# Fitting a nanobody to an HPt domain-containing protein

A surface that mixes oily and charged side chains poses a double problem: a binder must cover the nonpolar patches while offering partners to the polar groups it takes out of water. The target here, an HPt domain-containing protein from Nonlabens, presented such a surface, mostly on helices, and the binder was a nanobody (VHH). All structures and effects below came from a prediction model rather than from experiments, and real binding may differ.

Target sequence: MSKNDILELEQLRESFGDDPETFVAVLEMFMQEVPMDYDDLISKMGQEDYYASGLLAHKVKSSYRMLGMEKETLLLQEIEDRAKRKENTHEIPVLFKQFQDGYEEGLKLIMRTIKHLKKKI

Starting nanobody: QVQLVESGGGLVRTGGSLRLSCAASGSISSRYILKWYRQAPGLQREWIATITSTGLPDYASSVEGRFTGSRENEETVYLYLNNLEPEDTAVYYCEVIDLDSSRRYWGQGTQVTVSS

The predicted pose of the binder on its target:
């Protein structure tokens, strides 16, 4: 995957129509809110508080789903499910590591997409 | 149902200022985007500003530096129009997009007229 790619906009178009100003607003809200929730999630994972981690995973998942970021959405869903059911909880740190491995590149992708869209407004 | 009411339009001289408001009533999610548009006679509708539910503003280049959007509260967003020029004469509309439902709502508009 090229580091110069922008986000696929199909989910945003499906939800809101071809509306670049709205896409920018949604992406900027993501950048304002999700890094704070991510820091909270790191803290709860470090405390091995998988119940709280599951609640935070649910919240962060909804933000990634809105952007159509399927890989991140599925990883967070897997974390939430195990936390909620108290099943296979030893897998939660492994799933979180996989999410963390892509997190910074995901933010860079979103920031490039904002810049690209603002040039077209 | 959500209803939007714009207000604050009027007649001003070149260089004057106005404050527009967009007030929403009814059931709207806490997560929404508010956009300002304007439409001059015979022209296409032009996006001019976006203010998110968290208060983040963006502006079209045609108005940046002169117009300022701000959130007053959960139901009301202002657009401050400064250094108005005759070219700013238009009907100004607000649009709200509910991010949870993807529904869009429009106001009926408020007229801004800038005389030379």
């Amino acid at each position: 995957m090229s580091k110069n790619d922008i986000l696929e906009l199909e989910q945003l178009r499906e939800s809101f129509g071809d509306d670049p100003e709205t896409f920018v607003a949604v992406l900027e809200m993501f950048m304002q809110e999700v890094p704070m929730d991510y820091d909270d999630l790191i803290s709860k994972m470090g405390q091995e508080d998988y119940y709280a981690s599951g609640l935070l995973a649910h919240k962060v998942k909804s933000s990634y789903r809105m952007l159509g970021m399927e890989k991140e959405t599925l990883l967070l869903q897997e974390i939430e499910d195990r936390a909620k059911r108290k099943e296979n909880t030893h897998e939660i740190p492994v799933l979180f590591k996989q999410f963390q491995d892509g997190y910074e590149e995901g933010l860079k992708l979103i920031m490039r997409t904002i810049k690209h869209l603002k040039k077209k407004i | 149902q959500v209803q939007l009411v714009e207000s604050g339009g009027g007649l001003v001289r070149t260089g004057g200022s106005l404050r527009l408001s967009c007030a929403a009533s009814g059931s709207i999610s806490s997560r929404y985007i508010l956009k300002w548009y304007r439409q001059a006679p015979g022209l296409q509708r032009e996006w001019i500003a976006t203010i998110t539910s968290t208060g983040l503003p963006d502006y079209a280049s045609s108005v940046e530096g002169r117009f300022t959007g701000s959130r007053e509260n959960e139901e009301t967003v202002y657009l401050y129009l400064n250094n108005l020029e005759p070219e700013d004469t238009a009907v100004y509309y607000c649009e709200v997009i509910d991010l949870d439902s993807s529904r869009r709502y429009w106001g009926q508009g408020t007229q801004v007229t800038v005389s030379s």

Residues are numbered sequentially along each chain, not by an antibody convention.

In the starting model, the nanobody's Ile33 (CDR1), Thr52 (CDR2), and Ile97 and Leu99 (CDR3) covered a patch formed by the target's Phe16, Thr22, Ala25, Val26 and Met29. On one side, binder Lys35 and Arg104 paired with target Asp19. On the other, CDR2 faced target Glu28, Gln32 and Lys118. Each round made replacements in the working design, the best nanobody up to that point, and was judged against it.

## Round 1: Val99

Valine in place of Leu99 was predicted to strengthen binding, and the variant became the working design. Leucine had touched the target's Phe16, Val26 and Met29, whereas the shorter valine lay against Met29 and Met66. Binder Thr54 also lost its hydrogen bond to target Gln32, so the contacts offered no clear explanation for the gain.

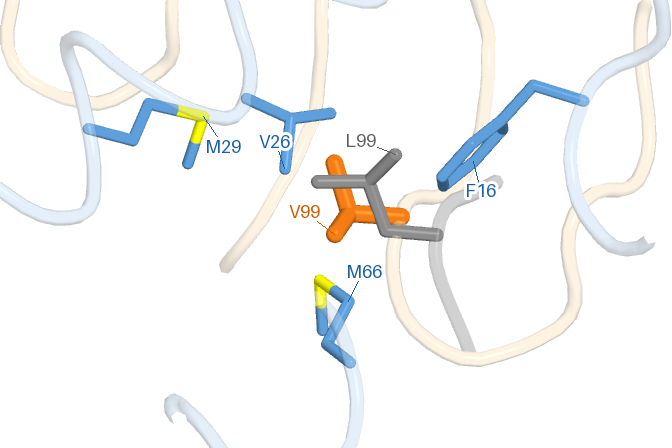
Valine (new, orange) in place of Leu99 (old, gray), with target Phe16, Val26, Met29 and Met66 in blue. Here and below, any dashes link polar atoms that lie close in one sampled model; the text counts only contacts that most of the models share.

## Round 2: His32, Asn102 and Glu104

Histidine in place of Tyr32, asparagine in place of Ser102 and glutamate in place of Arg104 gave a large predicted loss and were discarded. The model could not place the variant reliably. Arg104 had formed a salt bridge with target Asp19 and a hydrogen bond to the backbone of Phe16. Glutamate would bring a like charge toward Asp19, a plausible cause, though the other replacements may have contributed.

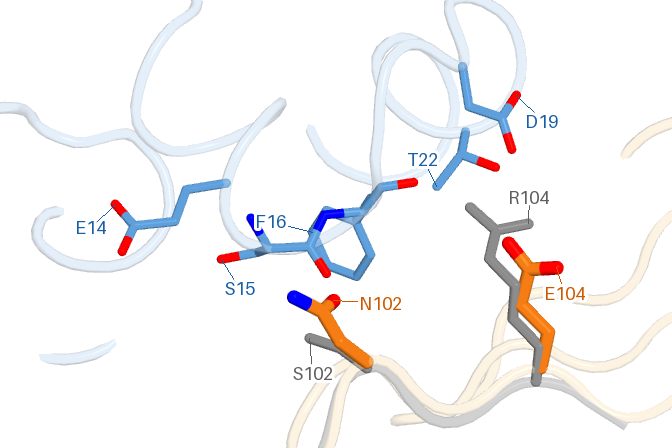
Asn102 and Glu104, laid onto the earlier pose, near target Ser15, Phe16, Asp19 and Thr22.

## Round 3: Leu97

Leucine in place of Ile97 was expected to hurt greatly, so isoleucine stayed. Isoleucine had rested on the target's Phe16 and Thr22. Leucine kept only Phe16, and the nanobody shifted on the target. These isomers branch at different carbons, and that difference apparently upset the fit among the neighbours then present.

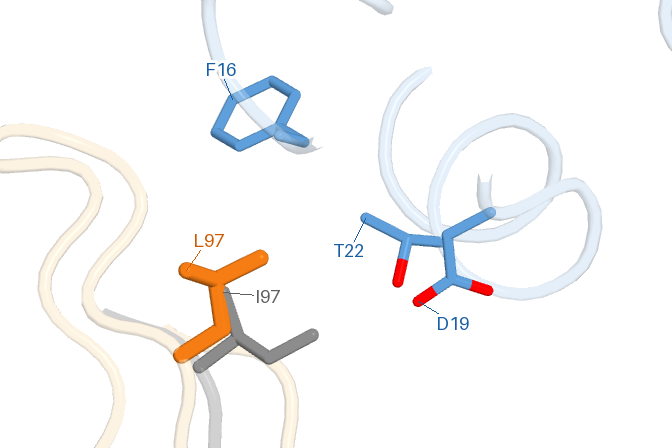
Leucine in place of Ile97, beside target Phe16, Asp19 and Thr22.

## Round 4: Asp56, Lys100 and Leu102

Aspartate in place of Leu56, lysine in place of Asp100 and leucine in place of Ser102 were together predicted to weaken binding and were not kept. Leu56 had lain against target Glu28, but aspartate, perhaps repelled by that acid, merely grazed Gln32. Lys100 found no lasting partner. Leu102 touched target Ser15 and Phe16 without serine's hydrogen bond to the Ser15 backbone, and binder Thr54 lost contact with target Glu33.

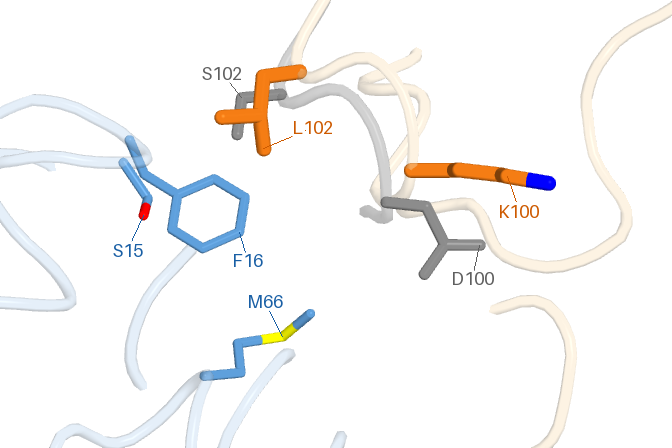
Leu102 and Lys100, with target Ser15, Phe16 and Met66.

## Round 5: Phe31, Arg33 and Asp97

Phenylalanine in place of Arg31, arginine in place of Ile33 and aspartate in place of Ile97 were predicted to be very harmful. No convincing complex emerged, and the set was dropped. The isoleucines had covered the target's Ala25, Phe16 and Thr22. Burying charges on such a patch would mean stripping away their water, probably with little compensation.

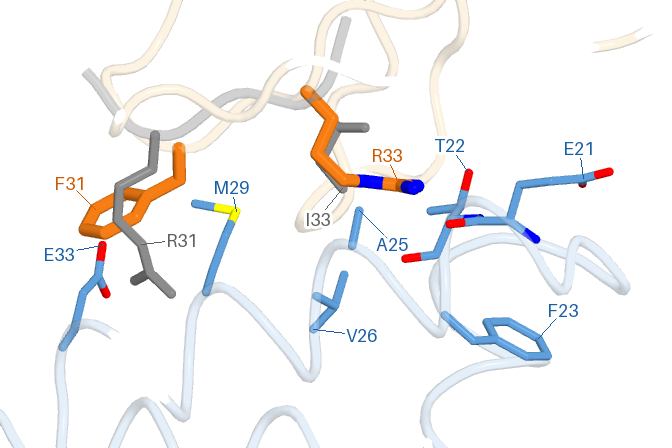
Arg33 and Phe31, superimposed on the earlier pose, with target residues including Thr22, Ala25, Val26 and Met29.

## Round 6: Thr31, His32 and Arg35

A large predicted loss followed from threonine in place of Arg31, histidine in place of Tyr32 and arginine in place of Lys35, and the working design stood. The variant's position on the target was uncertain. Residues 31 and 32 had only brushed the target, whereas Lys35 had formed a salt bridge with its Asp19 and a hydrogen bond to its Thr22. Arginine preserves the charge, but its broad, flat tip may not have fitted there.

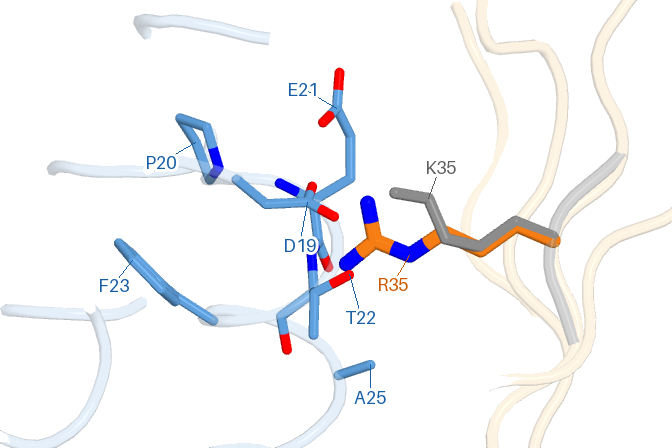
Arginine in place of Lys35, laid onto the earlier pose, near target Asp19, Glu21 and Thr22.

## Round 7: Arg54, Val97 and Asp102

Arginine in place of Thr54, valine in place of Ile97 and aspartate in place of Ser102 were expected to hurt badly and were set aside. The model found no dependable arrangement. Thr54 had sat against target Gln32 and Glu33, where arginine might be too bulky despite its complementary charge. Valine would also offer less cover to target Phe16 and Thr22, but the effects could not be separated.

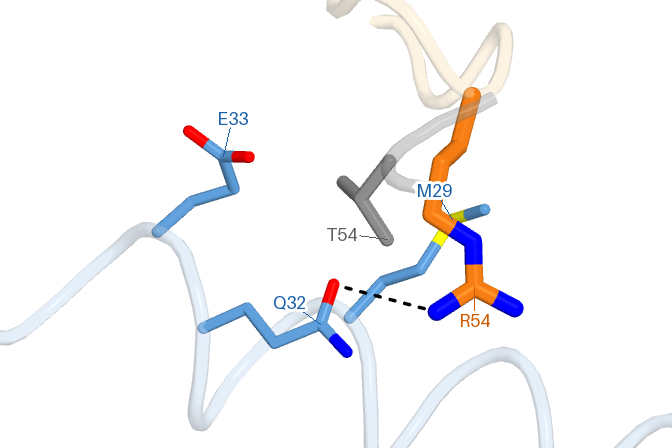
Arginine in place of Thr54, with target Met29, Gln32 and Glu33.

## Round 8: Phe33, Trp99 and Gln102

Phenylalanine in place of Ile33, tryptophan in place of Val99 and glutamine in place of Ser102 were predicted to weaken binding sharply and were rejected. Yet the rings touched more of the target: Phe33 reached beyond Ala25 to Val26 and Met29, and Trp99 added Val26 to Met29 and Met66. They may have crowded the same small patch. Gln102 also lacked serine's hydrogen bond to target Ser15.

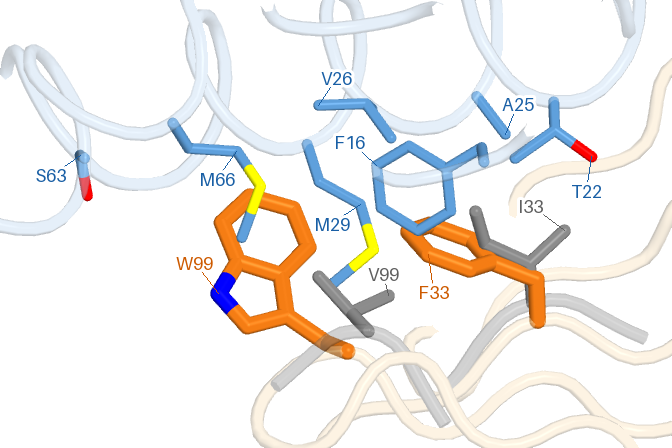
Trp99 and Phe33, with target residues including Ala25, Val26, Met29 and Met66.

## Round 9: Trp33, Gln56, Leu99 and Thr102

Tryptophan in place of Ile33, glutamine in place of Leu56, leucine in place of Val99 and threonine in place of Ser102 produced a large predicted loss, and none was retained. The complex could not be modelled with confidence. Leu99 had been accommodated in the starting design, so suspicion fell more on the others, particularly the bulky tryptophan facing target Ala25.

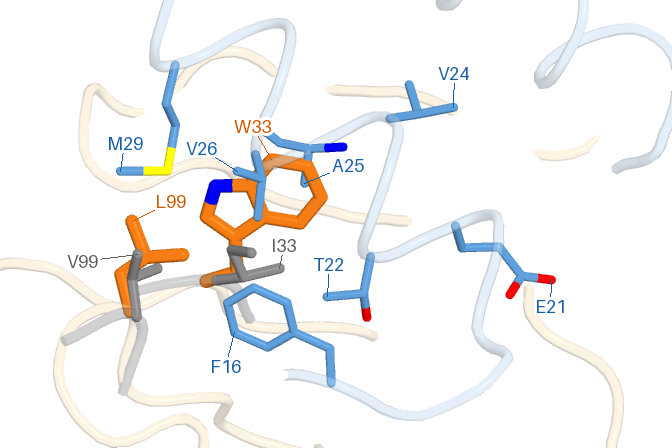
Leu99 and Trp33, overlaid on the earlier pose, with target residues including Phe16, Ala25, Val26 and Met29.

## Round 10: Ile56, Asn58, Leu97 and Leu99

Isoleucine in place of Leu56, asparagine in place of Asp58, leucine in place of Ile97 and leucine in place of Val99 were expected to help, and all were carried forward. Asp58 had paired with target Lys118 but lay close to the like charge of Glu28. Neutral asparagine, which both donates and accepts hydrogen bonds, bonded to each. Ile56 touched target Gln32 as well as Glu28, and binder Thr54 regained its hydrogen bond to Gln32 while leaving Glu33.

Leu99 returned to the target's Phe16, Val26 and Met29, and Leu97 now held Thr22 as well as Phe16. Since Leu97 alone had been a predicted loss in round 3, its fit probably depended on the accompanying replacements, perhaps the nearby Leu99. No single replacement could be credited with the gain.

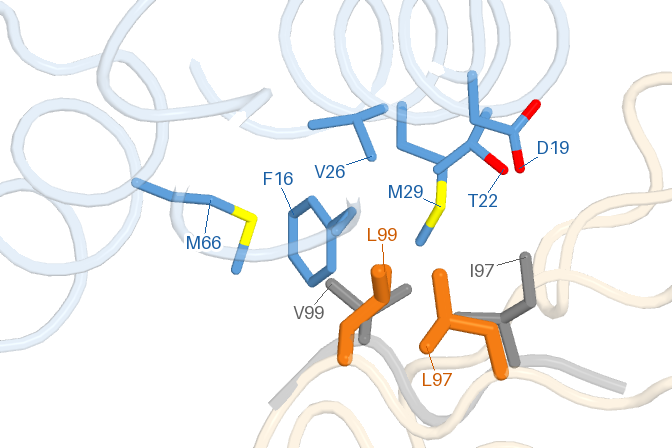
Leu99 and Leu97, with target Phe16, Asp19, Thr22, Val26, Met29 and Met66.

## Round 11: Val33, Leu101 and Lys102

Valine in place of Ile33, leucine in place of Ser101 and lysine in place of Ser102 brought a predicted gain and entered the working design. The smaller Val33 still covered target Ala25, while residue 101 had no stable contact before or after. Lys102, with its long hydrocarbon stem and polar tip, lay against target Ser15 and Phe16 and preserved a hydrogen bond to Ser15. Elsewhere, binder Arg31 settled against target Met29 and hydrogen-bonded to Ser62, and binder Thr54 touched target Glu33 again. The benefit may therefore have come partly from a reseating of the loops.

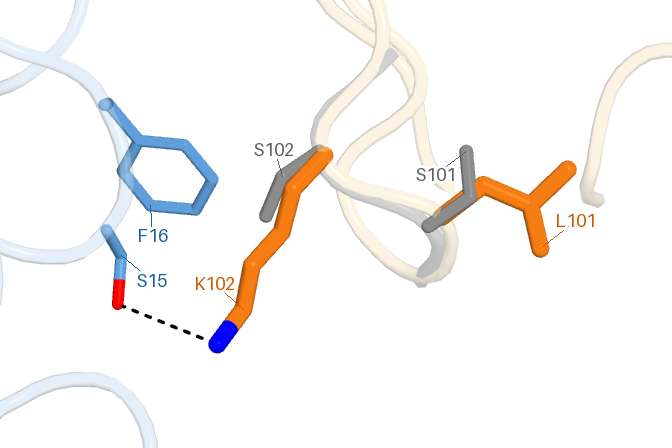
Lys102 and Leu101, with target Ser15 and Phe16.

## Round 12: Gly53, Ser99 and Ser104

Glycine in place of Ser53, serine in place of Leu99 and serine in place of Arg104 were predicted to be severely harmful and went no further. No reliable placement was found. Ser53 had only skimmed the target, but Leu99 had spanned its Phe16, Val26, Met29 and Met66, and Arg104 had paired with its Asp19. Small, neutral serines could probably supply neither the nonpolar cover nor the charge.

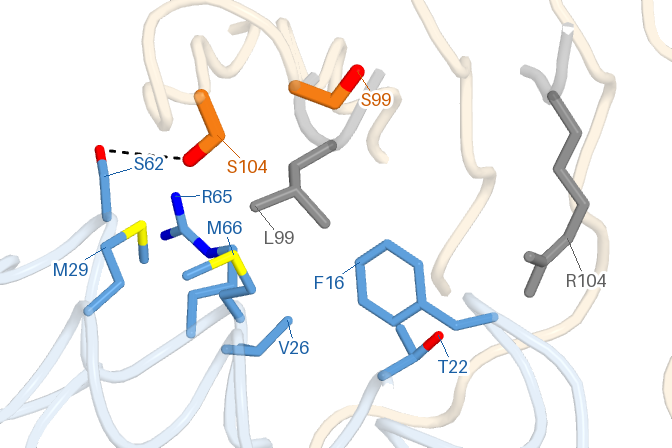
Ser99 and Ser104, with target residues including Phe16, Val26, Met29 and Met66.

## Round 13: Ser58

Serine in place of Asn58 was predicted to weaken binding, and asparagine remained. The hydrogen bonds to target Glu28 and Lys118 disappeared, and binder Arg31 slipped off target Met29. Serine is polar too, but it was probably too short to bridge the charged groups.

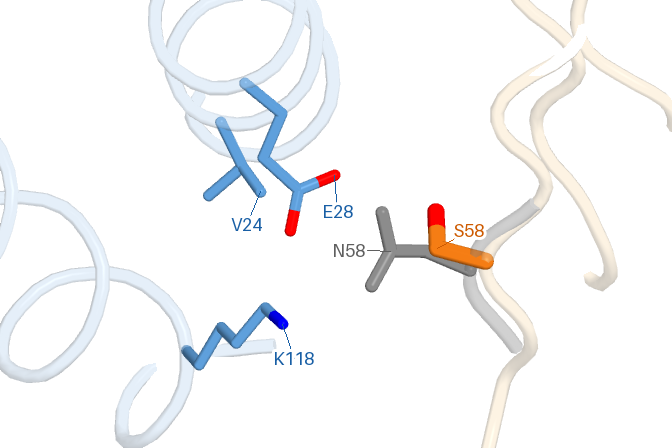
Serine in place of Asn58, with target Val24, Glu28 and Lys118.

## Round 14: Leu33, His35, Glu58 and Trp99

Leucine in place of Val33, histidine in place of Lys35, glutamate in place of Asn58 and tryptophan in place of Leu99 were expected to hurt greatly and were discarded. The model gave no trustworthy complex, and several causes were plausible. Histidine, shorter than lysine and mostly uncharged, would pair poorly with target Asp19. Glutamate would put an acid back beside target Glu28, and tryptophan might crowd the nonpolar patch.

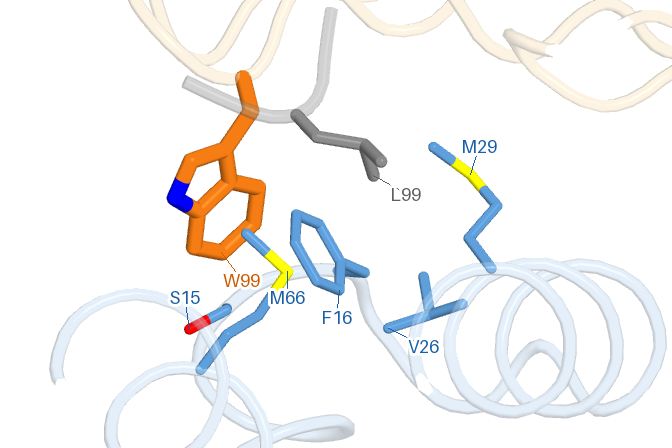
Tryptophan in place of Leu99, laid onto the earlier pose, with target Ser15, Phe16, Val26, Met29 and Met66.

## Round 15: Leu56, Asp58, Ile97 and Ser102

Leucine in place of Ile56, aspartate in place of Asn58, isoleucine in place of Leu97 and serine in place of Lys102, all starting residues, gave a predicted loss and were not adopted. Leu56 lacked the contact with target Met29 that isoleucine had by then acquired. Asp58 faced target Glu28 without bonding to Lys118, Ile97 missed target Thr22, and Ser102 only grazed target Ser15 and Phe16. Binder Arg31 also left target Met29. A new salt bridge from binder Lys35 to target Glu21 apparently did not compensate.

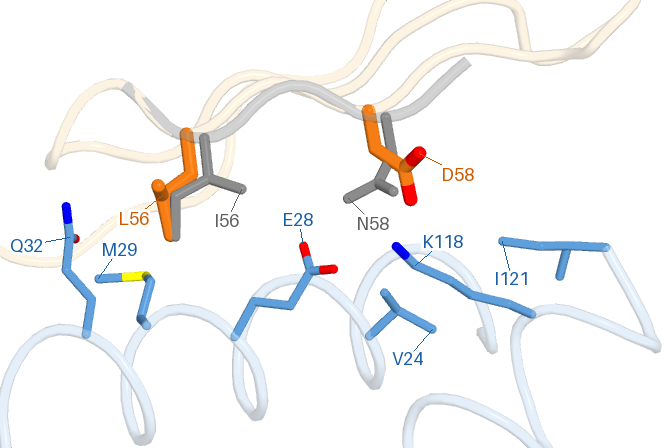
Leu56 and Asp58, with target residues including Glu28, Met29, Gln32 and Lys118.

## Round 16: Leu104

Leucine in place of Arg104 was predicted to weaken binding greatly, so arginine was kept. Leucine could form neither the salt bridge with target Asp19 nor the hydrogen bond to the Phe16 backbone, and it made no lasting contact. Binder Leu97 also lost target Thr22, and binder Arg31 lost its bond to target Ser62. This lone replacement suggested that Arg104 helped seat the whole interface.

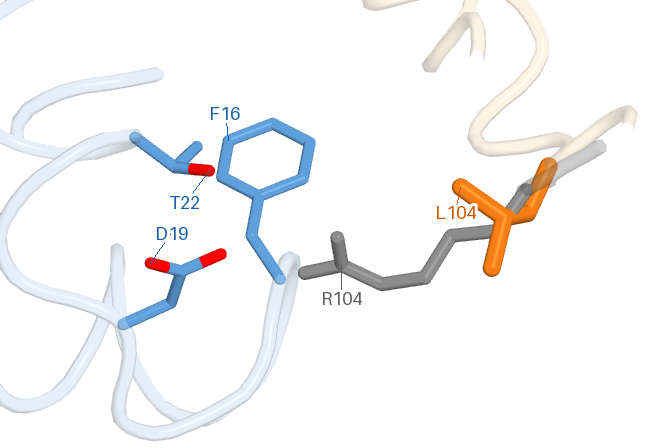
Leucine in place of Arg104, with target Phe16, Asp19 and Thr22.

## The final design

The best design overall was the one from round 11: QVQLVESGGGLVRTGGSLRLSCAASGSISSRYVLKWYRQAPGLQREWIATITSTGIPNYASSVEGRFTGSRENEETVYLYLNNLEPEDTAVYYCEVLDLDLKRRYWGQGTQVTVSS

It differed from the start by Val33, Ile56, Asn58, Leu97, Leu101 and Lys102. Its interface was modelled with confidence, and it was predicted to bind far better than the starting nanobody.

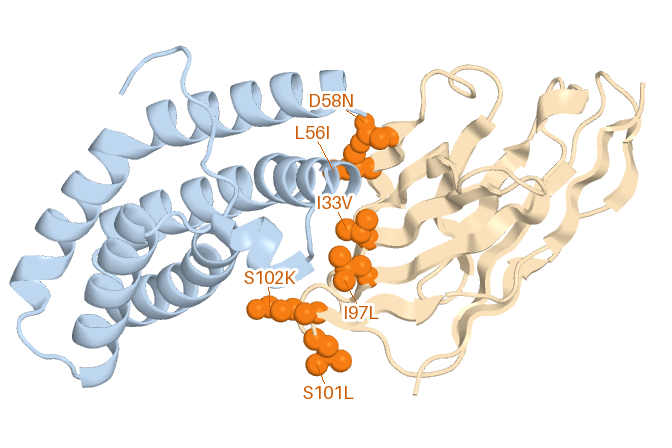
The final complex, with the target pale blue, the binder pale orange and side chains that differ from the start as orange spheres.

## What this target wants from a binder

The predictions favored moderate aliphatic side chains over the target's patch of Phe16, Thr22, Ala25, Val26, Met29 and Met66: valine at binder position 33 and leucines at 97 and 99. These were best judged together, since the preferred shape at 97 and 99 varied with the background. Variants with aromatic rings or charges at these positions, or serine at 99, fared poorly, although each carried other replacements too.

Around that patch, the predictions favored positive charge facing target Asp19, from binder Arg104 and, on less direct evidence, Lys35. Between target Glu28 and Lys118, they favored a neutral amide at binder position 58 with enough reach to bond to each. Binder Ile56 against target Glu28, Met29 and Gln32, and binder Lys102 along target Ser15 and Phe16, completed the preferred arrangement, though neither was tested alone. The modelled results argued against removing Arg104, shortening Asn58, placing acids near target Asp19 or Glu28, and adding bulk simply to touch more surface.